A binder for this site must suit mixed chemistry: hydrophobic and aromatic side chains lie among charged ones, on a surface built from helices and loops. Covering a nonpolar patch can pay, but stripping water from a polar group costs energy unless the group finds a new partner.

The target is an RNA polymerase alpha subunit C-terminal domain-containing protein from the Sinorhizobium/Ensifer group, possibly just one domain of it: MDTKLADLKLTPWLLDELNQLGYEVVGDMQHLPAEEMLRIPGMGGHCYRKIAKALEREPFPDVKKRVRR

The starting binder is a nanobody, numbered sequentially along its chain: EVQLVESGGGLVQPGGSLRLSCAASGFDIDYYPMAWFRQAPGKEREGVSGILIADGSTYYADSVKGRFTISSDNAKNTVYLQMNSLRPEDTAVYYCARARGGPHVTLSASKYAYWGKGTLVTVSS

Predicted starting complex, target first:
């Protein structure tokens, strides 16, 4: 959780956006669910999966358990 | 589009109470630091209280600790400020604000990107 987002090989544009939003280390994003992370401008599935892996999460949590999605 | 609408201000006697509301739209209040600020005439805007619901964090300026309580109703997407034991020096326009992002609750106004229009609180005999 202390891993810097800069160390995750994210696109430079996304890294700049995350830093401007106040996210610097992986743990800074642990309060965000997947859908909120994916709303971040420039967040694509590739970069999202890198962040989710660093958070030790399933990249796409159980959508079927959330019903009618 | 992010919108914040404050309500609940008014005139109250010293020692009285008011509850302010901040109705939010365009985002889920759980996931963004939110705070109340206030500005008295001729003074700099100052932070009052902040909350990040997702991790249970709250913060209070020393001048309001024990008198003010920040809370929320997630079903209504609304943040509240309960103000008790009001004093004349609490007279100000109160603003609701949302940070751009990040996990830390702060009372630094520069960290907040979205602001309501404010609600006036007057504490006077």
């Amino acid at each position: 959780m202390d891993t810097k987002l800069a160390d995750l090989k994210l696109t430079p544009w996304l890294l700049d956006e995350l830093n401007q939003l106040g996210y610097e280390v992986v743990g800074d994003m642990q309060h965000l669910p997947a859908e909120e992370m994916l709303r971040i401008p420039g967040m694509g599935g590739h970069c999202y999966r890198k962040i989710a892996k660093a958070l030790e999460r399933e990249p796409f949590p159980d959508v079927k358990k959330r019903v009618r999605r | 589009e992010v919108q914040l609408v404050e309500s609940g201000g008014g005139l109250v006697q010293p020692g009285g109470s008011l509850r302010l509301s901040c109705a939010a739209s365009g985002f889920d209040i759980d996931y963004y630091p939110m705070a109340w600020f206030r500005q008295a005439p001729g003074k700099e805007r100052e932070g009052v209280s902040g909350i990040l619901i997702a991790d249970g964090s709250t913060y209070y300026a020393d001048s309001v600790k024990g008198r003010f309580t920040i809370s929320s109703d997630n079903a209504k997407n609304t943040v509240y400020l309960q103000m008790n034991s009001l004093r004349p020096e609490d007279t100000a326009v109160y603003y609701c604000a949302r940070a751009r992002g990040g996990p830390h609750v702060t009372l630094s106004a520069s960290k907040y990107a979205y602001w309501g229009k404010g609600t006036l609180v007057t504490v006077s005999s």

None of these binders has been made or assayed; all structures and binding effects are computed. Each step is compared with the parent, the best design so far, and the first parent has no reliably modelled pose.

## Step 1: A54E/P103G

Suppose A54E/P103G were introduced into the binder. What would happen to its predicted binding?

It would likely weaken. The substitutions add a negative charge to CDR2 and swap a rigid proline for a flexible glycine in CDR3. Neither design has a dependable pose, so contacts cannot explain the loss.

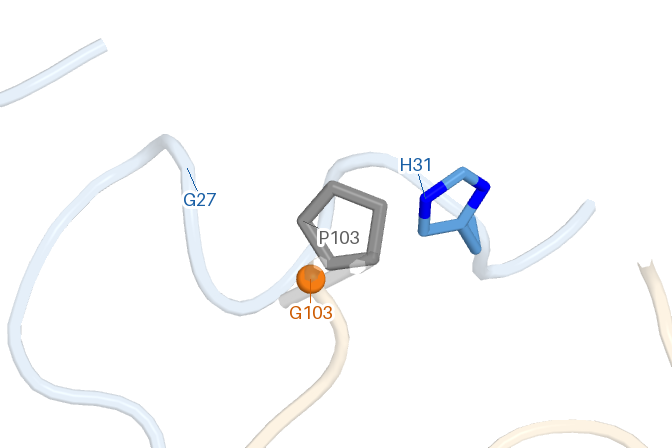
P103G near target G27 and H31, with the old binder overlaid on the new pose, the old side chain gray, the new orange and target residues blue. In every panel, a dashed line is a polar contact in that particular model; the text follows the consensus of the predictions, so the two can differ.

## Step 2: P103N

Could you tell me whether P103N tends to improve or spoil binding?

It tends to spoil it, by prediction. Asparagine offers hydrogen bonds but removes proline's backbone restraint. That restraint may matter, though the pose remains too uncertain to tell.

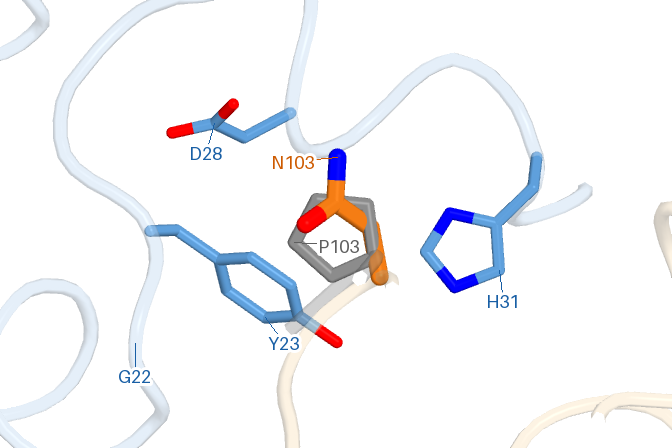
P103N with target G22, Y23, D28 and H31.

## Step 3: G101V/P103N

Is it true that G101V/P103N would leave binding unaffected?

No, predicted binding drops. Adding a branched valine to CDR3 does not rescue the asparagine variant, and there is still no trustworthy pose to interpret.

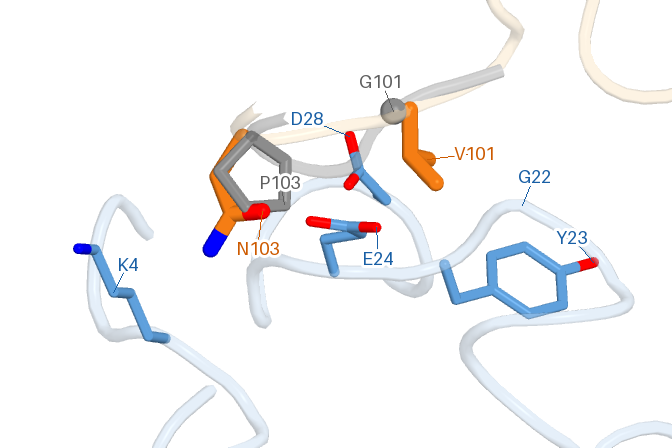
G101V/P103N, with the old binder overlaid on the new pose, near target K4, G22, Y23, E24 and D28.

## Step 4: D30R

What is your verdict on D30R: a help, a hindrance, or neither?

A predicted help, and it joins the parent. The complex now has a defined pose, yet R30, in CDR1, makes no lasting contact with the target. The charge reversal may act indirectly, through loop shape or longer-range attraction to the target's acidic residues.

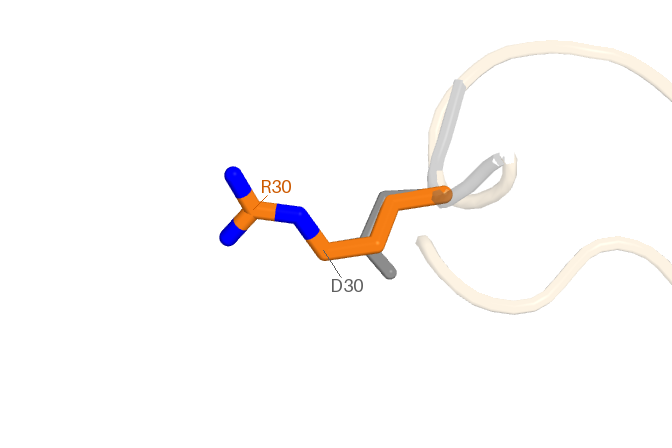
D30R, with no target residue near enough to draw.

## Step 5: Y31F/D55V

Suppose the binder acquired Y31F/D55V. How would binding respond?

It would likely improve in the model, so both substitutions are kept. In CDR1, F31 rests against target P33 and E36 as the tyrosine did, though the backbone hydrogen bond to target H31 disappears. In CDR2, V55 leans on target H31, whereas the aspartate had no stable contact. Nonpolar cover for the histidine ring is a plausible gain, but the two effects cannot be separated.

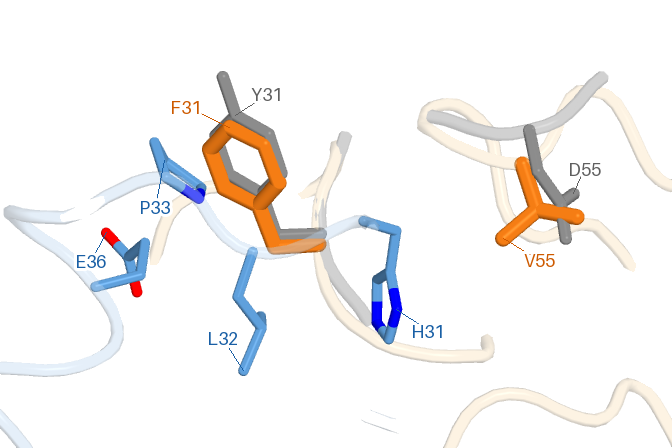
Y31F/D55V with target H31, L32, P33 and E36.

## Step 6: G102S

Would you say G102S tends to improve or spoil binding?

It is predicted to spoil it badly. The backbone of G102, in CDR3, hydrogen-bonds to the backbone of target L21 and to target Y23. Serine keeps the L21 bond but loses the Y23 bond, while binder P103 gains contact with Y23. Even a small side chain may disturb this close backbone approach.

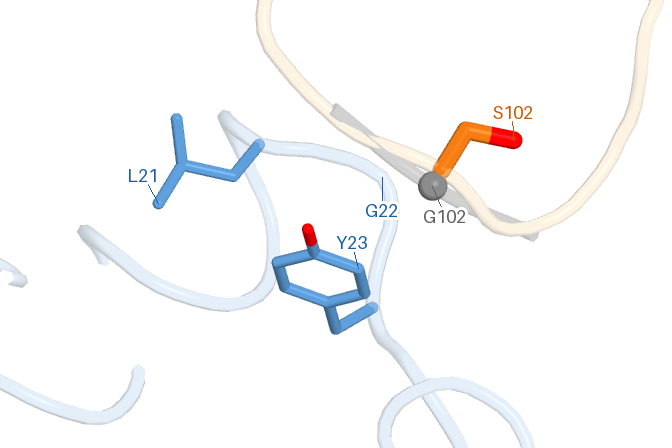
G102S with target L21, G22 and Y23.

## Step 7: R100M/P103H

Is it true that R100M/P103H would make no difference to binding?

No, computed binding falls sharply. Methionine lies against target L21, as arginine did. H103 keeps proline's contact with target D28 and adds hydrogen bonds to D28 and the target G22 backbone, while binder G102 gains one to target H31. These additions do not explain the decline; losing proline's rigidity may outweigh them.

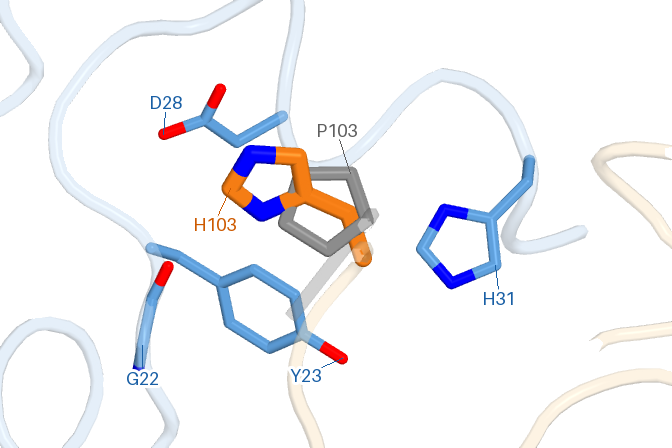
P103H with target G22, Y23, D28 and H31.

## Step 8: L52F/R100L

How would you judge L52F/R100L: help, hindrance, or neither?

A large predicted hindrance. F52 still meets target H31 and L100 still meets target L21, but binder A54 loses its contact with H31. The larger ring may crowd CDR2, although either substitution could be responsible.

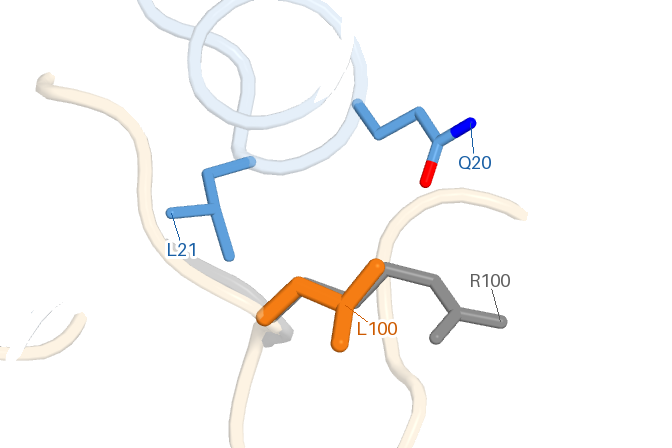
R100L with target Q20 and L21.

## Step 9: R100Y/G101M

Suppose R100Y/G101M were introduced. What would become of binding?

It would probably weaken, the model suggests. Y100 retains contact with target L21, and M101 reaches target L21 and I40. Binder Y32 gains packing against target E36, and P103 against target G22 and Y23. However, positions 101 and 102 lose their hydrogen bonds to the L21 backbone, and the added packing apparently fails to compensate for the changes.

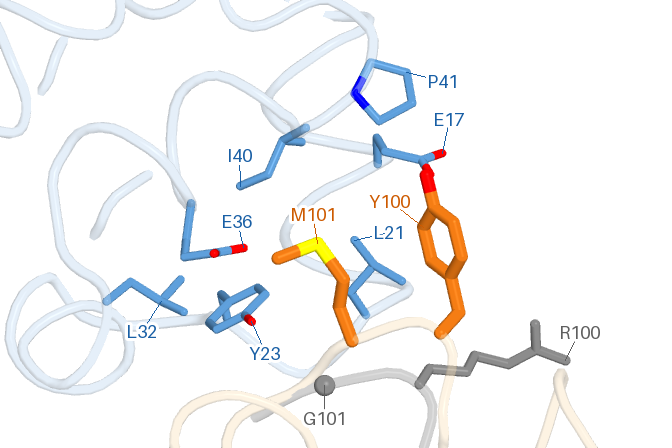
R100Y/G101M with target E17, L21, Y23, L32, E36, I40 and P41.

## Step 10: D28M

Can you say whether the binder substitution D28M tends to improve or spoil binding?

It tends to spoil predicted binding. Removing an acid near target E36 might seem useful, but aspartate and methionine at this CDR1 position both only graze E36. The contacts leave the loss unexplained.

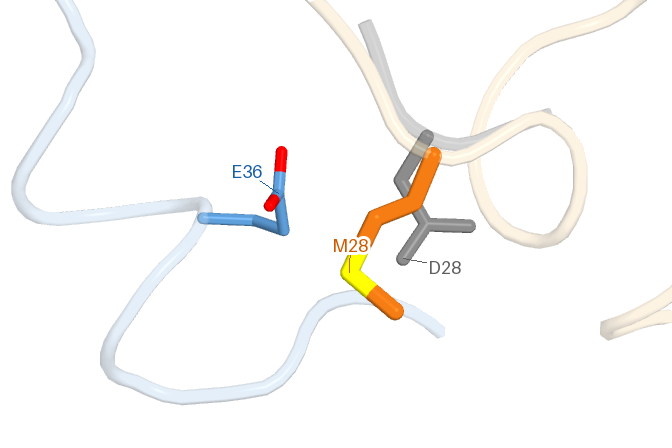
Binder D28M with target E36.

## Step 11: F31L

Is it true that F31L would leave binding unchanged?

No, modelled binding drops. Leucine still touches target P33 and E36 and restores the backbone hydrogen bond to target H31, but binder L52 loses contact with H31. A broad aromatic ring may seat the binder better than a branched side chain does.

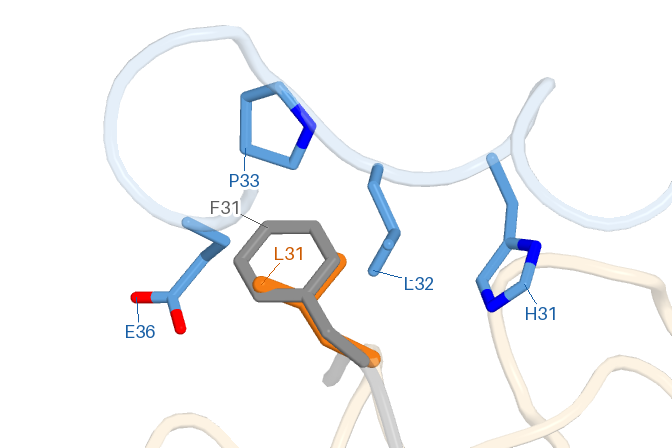
F31L with target H31, L32, P33 and E36.

## Step 12: A54E/G102A

Could you give a verdict on A54E/G102A: help, hindrance, or neither?

A severe hindrance, by prediction. E54 touches target H31 as alanine did. A102 keeps the bond to target L21 and meets target G22, but loses the bond to target Y23. Binder G101 now bonds to Y23, and P103 reaches H31. The resemblance to G102S suggests that position 102 tolerates side chains poorly, though the glutamate may share the blame.

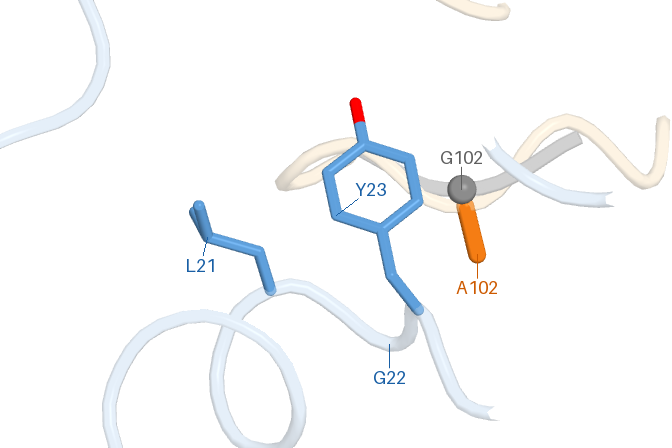
G102A with target L21, G22 and Y23.

## Step 13: G101I/P103R

Suppose the binder carried G101I/P103R. What would binding do?

It would be expected to weaken greatly. I101 trades glycine's backbone bond for packing against target L21, L32 and I40. R103 bonds to the L21 backbone, lies along target G22, Y23 and D28, and forms a salt bridge with D28.

The pose also shifts. Binder R100 pairs with target E36, and H104 bonds to the target Q20 backbone, but F31 leaves target P33 and E36 for H31, and binder Y32 loses its hydrogen bond to E36. The new CDR3 contacts seem to come at the expense of CDR1.

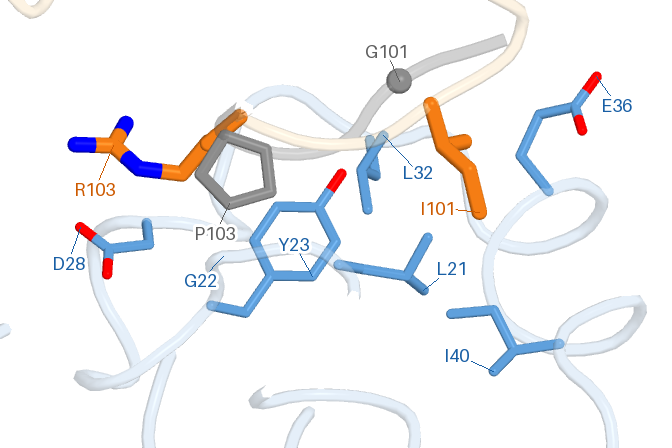
G101I/P103R, with the old binder overlaid on the new pose, near target L21, G22, Y23, D28, L32, E36 and I40.

## Step 14: L52A

In your view, does L52A tend to improve or spoil binding?

It is predicted to spoil it markedly. Leucine rests on target H31, while alanine makes no persistent target contact. Binder P103 gains contact with target Y23, but this apparently cannot replace the hydrophobic bulk lost from CDR2.

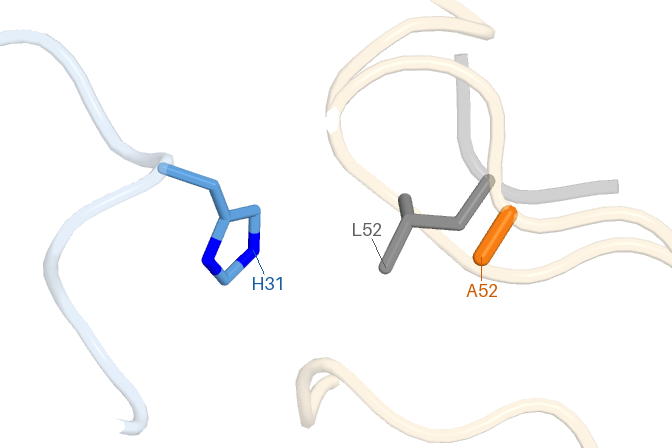
L52A with target H31.

## Step 15: R100V/G102Y

Is it true that binding would be unaffected by R100V/G102Y?

No, predicted binding falls steeply, and the pose becomes unreliable. The parent's contacts from these positions to target L21 and Y23 can no longer be assigned. Tyrosine may be too bulky for position 102, consistent with the serine and alanine results, but valine's share is unknown.

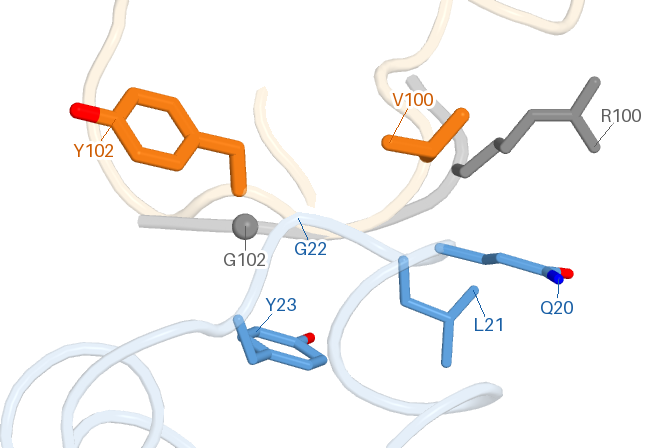
R100V/G102Y with target Q20, L21, G22 and Y23.

## Step 16: R100N/H104K

What would you call R100N/H104K: a help, a hindrance, or neither?

A predicted help, and both substitutions pass into the parent. N100 only brushes target L21, where arginine packed, and K104 loses histidine's faint contact with target D28. Binder G102 gives up its bond to L21, while P103 adds target G22 and Y23 to its D28 contact. CDR3 may settle more comfortably, but similar proline contacts arose in step 9, so they are not a full explanation. Neither substitution can be credited alone.

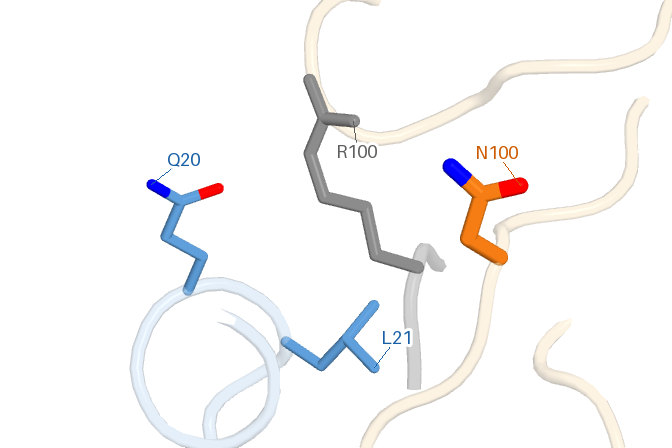
R100N with target Q20 and L21.

## Step 17: A54S/P103R

Suppose A54S/P103R were introduced. How would binding fare?

It would likely weaken a great deal, with the computed pose no longer dependable. The parent has A54 against target H31 and P103 against target G22, Y23 and D28. Making both positions polar may undermine that packing, though their contributions cannot be separated.

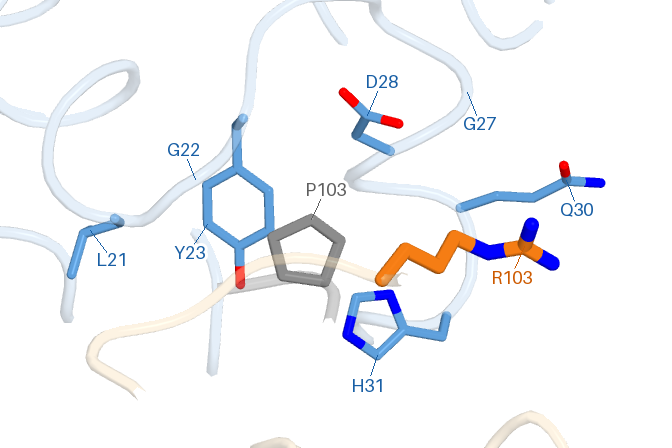
P103R with target L21, G22, Y23, G27, D28, Q30 and H31.

## What this target wants

The best design carries D30R/Y31F/D55V/R100N/H104K. It is predicted to bind far better than the start, with a confidently modelled interface.

Its sequence is: EVQLVESGGGLVQPGGSLRLSCAASGFDIRFYPMAWFRQAPGKEREGVSGILIAVGSTYYADSVKGRFTISSDNAKNTVYLQMNSLRPEDTAVYYCARANGGPKVTLSASKYAYWGKGTLVTVSS

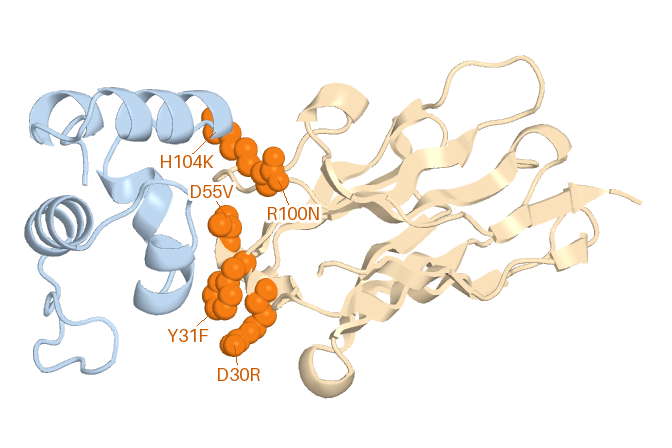
The final complex, with the target pale blue, the binder pale orange and side chains that differ from the start as orange spheres.

In CDR1, the predictions favor aromatic residues: F31 against target P33 and E36, and Y32 packing against and hydrogen-bonding to E36. Away from direct contact, they prefer arginine to aspartate at binder position 30.

In CDR2, they favor modest nonpolar side chains, with A54 and V55 against target H31. Leucine at 52 is also worth keeping, since shrinking it is costly, although it is not among the final model's main contacts.

In CDR3, they favor G102, whose backbone bonds to target Y23, and P103, which lies against target G22, Y23 and D28, with G101 retained and N100 and K104 adopted as a pair.

The predictions argue against adding side chains at 101 or 102, replacing P103, or making position 54 polar, though much of that evidence comes from paired substitutions. Extra hydrogen bonds and salt bridges do not guarantee better computed binding here; a compact CDR3 that leaves CDR1 and CDR2 in place appears to matter more.